Designing a minibinder for cytochrome b5

A loop histidine, one of two that normally hold the heme iron, marks this site on animal cytochrome b5. The target sequence may cover just one domain. All structures and outcomes here are computed, and none has been checked by experiment.

Target: MSGEKKIITLAELQEHDTAKSLWIAINNHVYDITKFLDEHPGGEEVLLDQAGQRATEAFEDVGHSNEARELMKDYHIGELAKDDHEGGYEPQTSSCKLS

Starting binder, 78 residues: SKMEIKRKIRQLLRIVRKARRGEAPFDEERARRLGRELADLFEREGDYEGANANRRFVREGRPSKRLLAALALYLLFN

That histidine, target H64, hydrogen-bonds to binder N78. The binder's fourth helix lies against a largely hydrophobic surface, while arginines on its first helix meet acidic residues. Each mutant is made from and compared with the baseline, the best design so far.

1. Problem: If we swap in F77Y, does the binder hold on any differently? Solution: Yes, its predicted hold is far weaker. On helix 4, F77 rests against target F59, M72 and Y75, whereas the mutant has no reliable pose. These mostly nonpolar surroundings probably suit the added hydroxyl poorly.

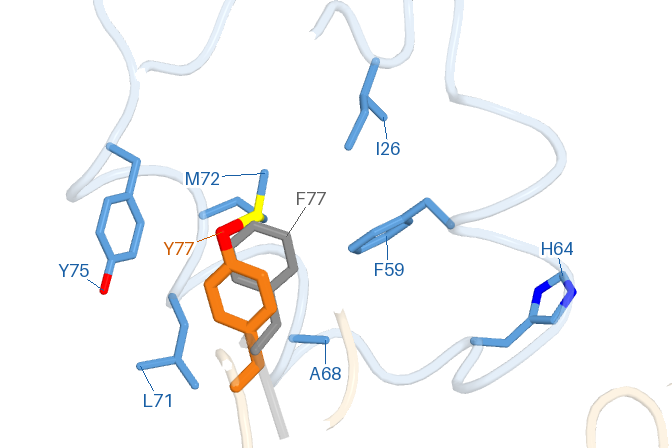
F77Y near target F59, M72 and Y75, with the old side chain gray, the new one orange and target residues blue. These views use one predicted model apiece and draw its polar contacts as dashes; the discussion ignores those that don't recur across predictions.

2. Problem: Is L13N/A70D worth making? Solution: Probably not; binding is predicted to fall steeply. L13 on helix 1 contacts target G42 and V46, and A70 on helix 4 contacts target A58. The mutant cannot be placed confidently. Both substitutions put polar groups at nonpolar contacts, so either could be responsible.

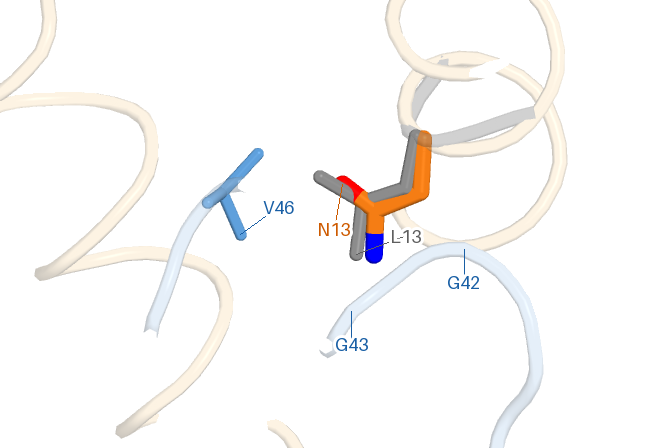
L13N, laid onto the baseline pose, beside target G42, G43 and V46.

3. Problem: Does R20Q/F77H compromise binding? Solution: Yes, severely, the prediction says. Glutamine lacks the charge for helix 1's salt bridge from R20 to target D49, and histidine is smaller and more polar than F77. No dependable pose emerges, and the two effects cannot be separated.

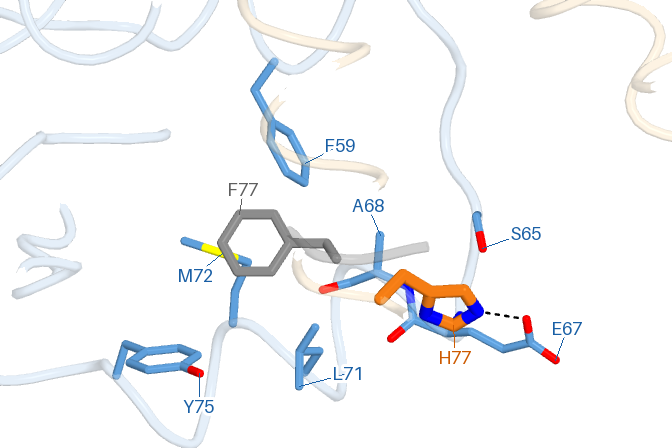
F77H among target F59, L71, M72 and Y75.

4. Problem: Does L76N change the binder's grip? Solution: Yes, it is predicted to hold on better. On helix 4, L76 touches target I33, F36 and Y75; asparagine keeps only F36. Binder L75 shifts from target F36 to H40, and binder F77 picks up F36. A smaller, polar neighbor may let that ring settle better. L76N joins the baseline.

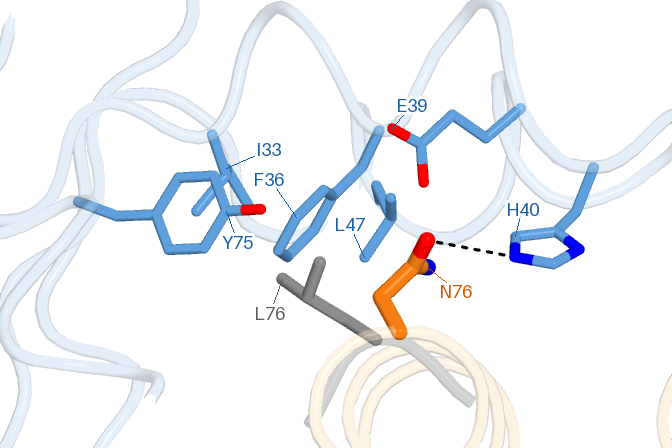
L76N beside target I33, F36, H40 and Y75.

5. Problem: Would A69Q/A72E pay off? Solution: Probably not; a large loss of binding is predicted. These helix 4 alanines sit against target Q50 and L47, respectively, and the mutant finds no convincing pose. Longer side chains may crowd the interface, and glutamate would bring charge to a leucine.

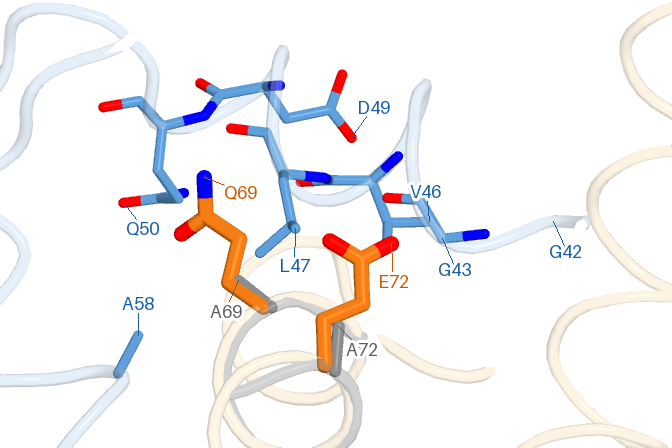
A69Q/A72E, laid onto the baseline pose, near target V46, L47 and Q50.

6. Problem: Does F77Y compromise binding now that the binder carries N76? Solution: Yes, predicted binding again drops sharply, leaving no trustworthy pose. Baseline F77 contacts target F36, F59, M72 and Y75. The same result in both backgrounds suggests that this pocket disfavors the hydroxyl.

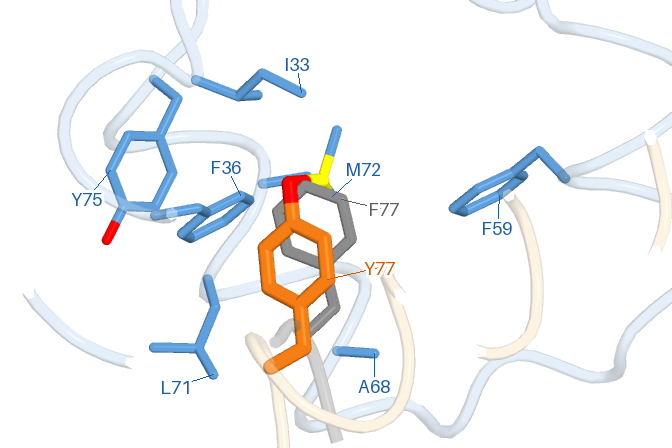
F77Y among target F36, F59, M72 and Y75.

7. Problem: With D47N/L73F, does the binder hold on differently? Solution: Yes, its modelled hold improves. On helix 4, F73 keeps leucine's contacts with target L47 and F59 and adds I24, A55 and A58. The binder's loop residue 47 retains its hydrogen bond to the target G63 backbone, while binder E49 takes over its contact with target V62. Fuller packing, less negative charge near an acidic target, or both may help. Both substitutions carry forward.

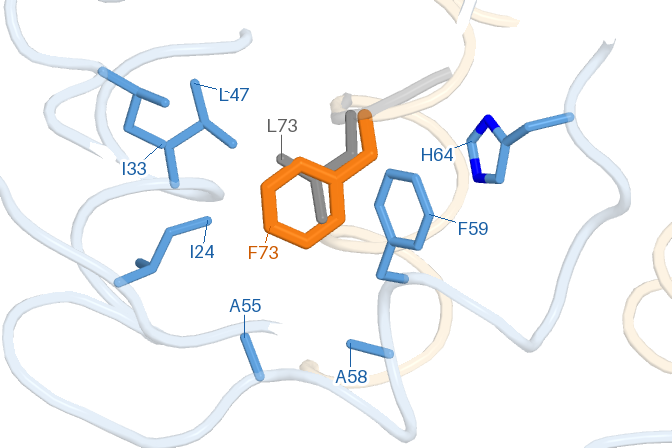
L73F among target I24, L47, A55, A58 and F59.

8. Problem: Is Q11K worth it? Solution: Not for binding; essentially no change is expected. Neither side chain at this helix 1 position makes lasting contact with the target, so the added charge probably has no partner. The baseline keeps Q11.

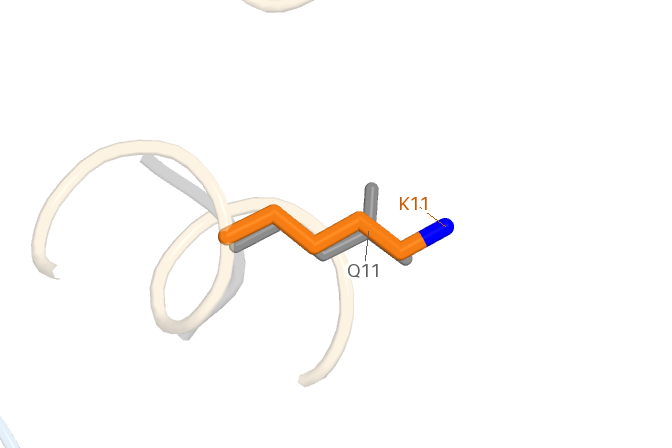
Q11K, with no target residue close enough to draw.

9. Problem: Does N76T/F77W weaken binding? Solution: Yes, predicted binding declines. Binder T76 stays against target F36 and adds a hydrogen bond to H40. Binder W77 keeps phenylalanine's partners and also reaches target I26, I33 and A68. These extra contacts do not explain the loss, though tryptophan may fit too tightly.

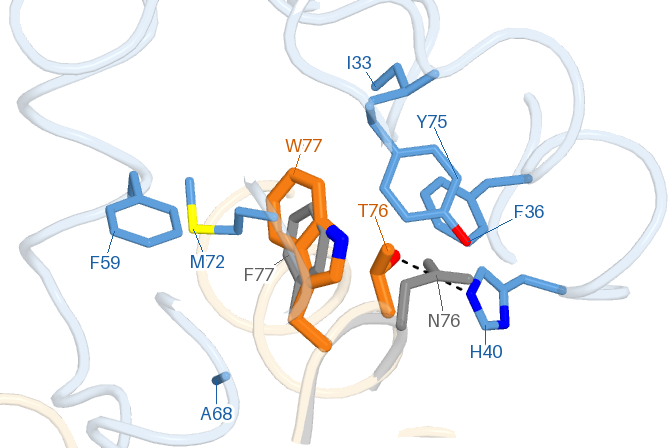
N76T/F77W near target I33, F36, H40 and F59.

10. Problem: If we swap in R66N/A70L, does the hold change? Solution: Yes, it is predicted to weaken greatly, and the pose becomes uncertain. On helix 4, R66 forms salt bridges with target E57 and D61, while A70 only grazes target A58, D61 and V62. Lost charge, added bulk or both could be responsible.

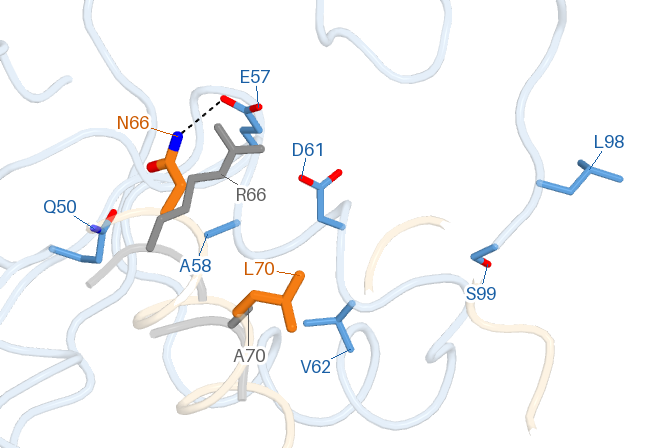
R66N/A70L near target E57, A58, D61 and V62.

11. Problem: Is L67F/A72G worthwhile? Solution: Probably, yes; a gain in binding is predicted. On helix 4, position 67 has no stable target contact before or after. Binder A72 rests on target L47, whereas glycine only brushes V46 and L47. Binder R17 and A70 gain contacts with target E45 and A58, respectively, while binder R66 loses packing against target D61 and binder N78 loses a hydrogen bond to target S65. Glycine may let the helix reseat, but the contacts leave the cause unclear. Both substitutions enter the baseline.

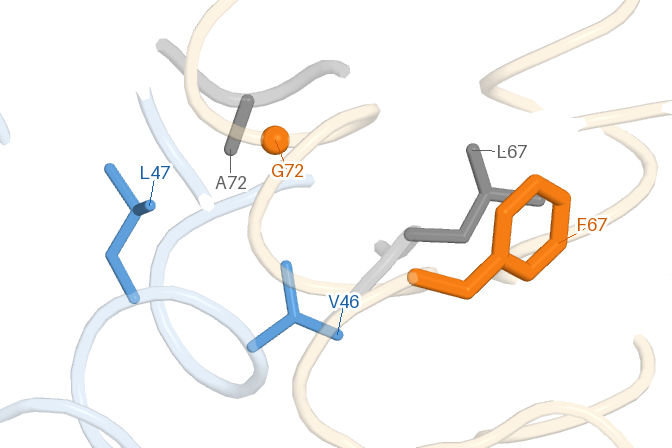
L67F/A72G with target V46 and L47.

12. Problem: Does A69R/L75I compromise binding? Solution: Yes, the computed loss is large. Binder R69 keeps alanine's contact with target Q50, reaches A58 and forms a salt bridge with D49. However, binder K65 and L68 lose their packing against target D49 and V46. Binder position 75 skims target G42 and G43 either way. Arginine may displace its helix 4 neighbors, although its effect is not isolated.

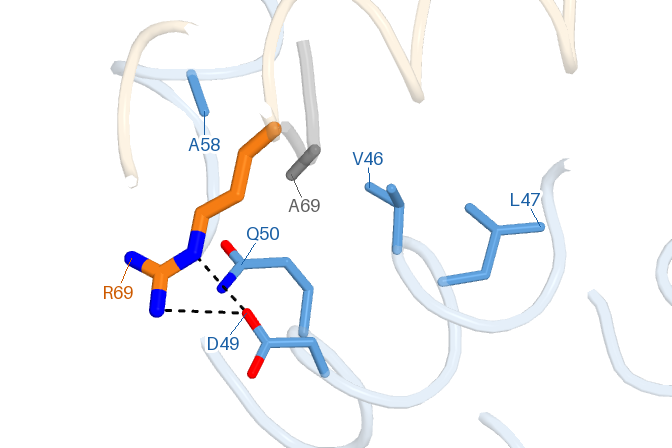
A69R beside target V46, D49, Q50 and A58.

13. Problem: Does R20Y/R66V alter the binder's hold? Solution: Yes, the predicted hold is much poorer. Binder Y20 loses the salt bridge to target D49. Binder V66 still touches target E57 and A58 but cannot form salt bridges with E57 and D61. Packing alone seems a poor replacement for charge pairing here.

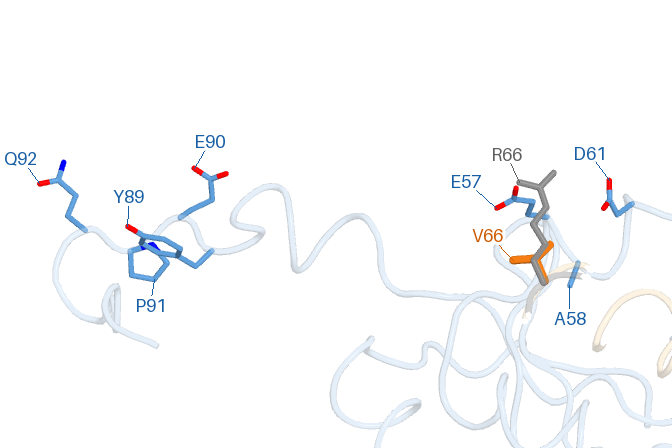
R66V near target E57, A58 and D61.

14. Problem: Is A70N worth adopting? Solution: Probably not; binding is expected to fall. Asparagine keeps alanine's contact with target A58, hydrogen-bonds to its backbone and reaches target D61 and V62. The contacts alone do not account for the decline; burying a larger, polar group may cost more than it returns.

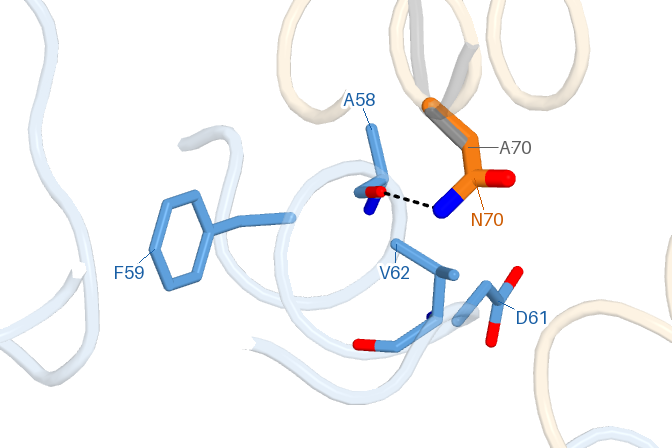
A70N beside target A58, D61 and V62.

15. Problem: Does A53L compromise binding? Solution: No, predicted binding roughly matches the baseline. On helix 3, leucine turns a glancing contact with target D61 into a firmer one, and binder F42 regains target V62. A hydrocarbon against an acidic side chain probably offers little. The baseline keeps A53.

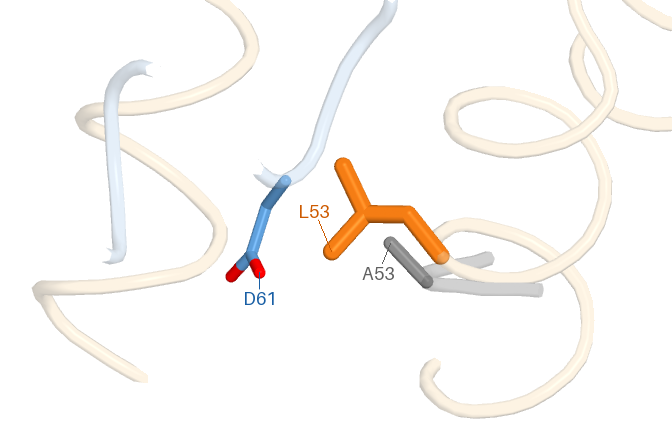
A53L beside target D61.

16. Problem: With R17G/R20W, does the binder hold on any differently? Solution: Yes, its modelled grip is far weaker. On helix 1, R17 lies against target E45 and R20 pairs with target D49. Their replacements make only faint contact. Removing two positive charges probably reduces attraction to this acidic patch.

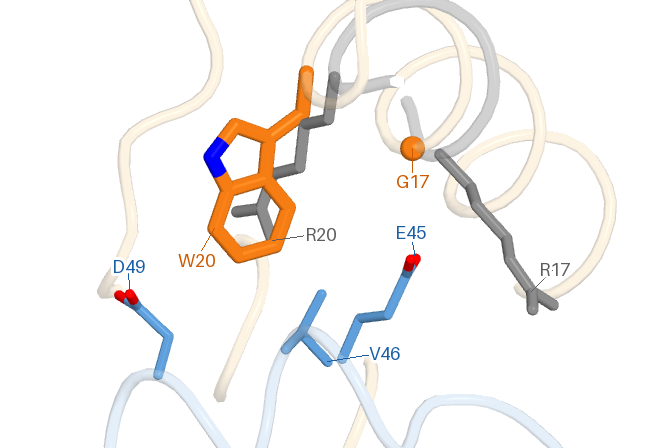
R17G/R20W near target E45, V46 and D49.

The best design overall carries D47N/L67F/A72G/L73F/N76 in place of the starting residues, the last through L76N. It is predicted to bind far better than the starting binder, with a confidently modelled interface.

Final binder: SKMEIKRKIRQLLRIVRKARRGEAPFDEERARRLGRELADLFEREGNYEGANANRRFVREGRPSKRFLAALGFYLNFN

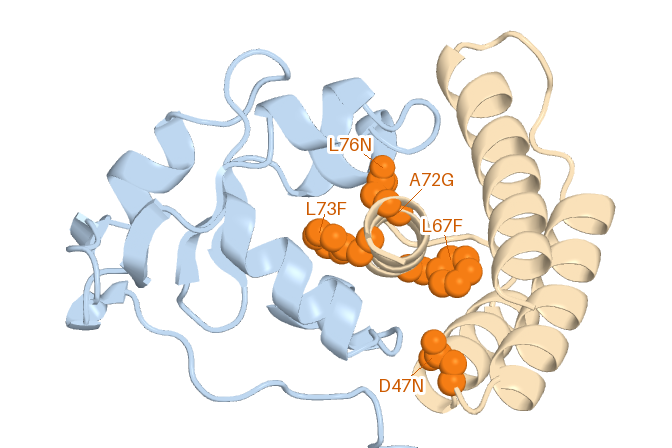
The final complex, with the target pale blue, the binder pale orange and side chains that differ from the start as orange spheres.

The predictions favor a hydrophobic center on helix 4, with F73 against target I24, L47, A55, A58 and F59, and F77 against target F36, L71 and M72. Beside it, they prefer asparagine to leucine at binder position 76, and small residues at 69, 70 and 72. Binder N47 and N78 supply hydrogen bonds to the target loop from G63 to S65. The binder's F73 arrives with N47, and G72 with F67, so credit belongs to each pair.

Around that center, the predictions favor arginines facing the target's acids: binder R17 and R21 at target E45, binder R20 at target D49, and binder R66 at target E57 and D61. The clearest substitutions to avoid are F77Y and A70N. Paired substitutions also argue, less directly, against histidine or tryptophan at binder position 77, a polar residue at 13, long side chains at 69 or 72, and removing the arginines at 17, 20 or 66.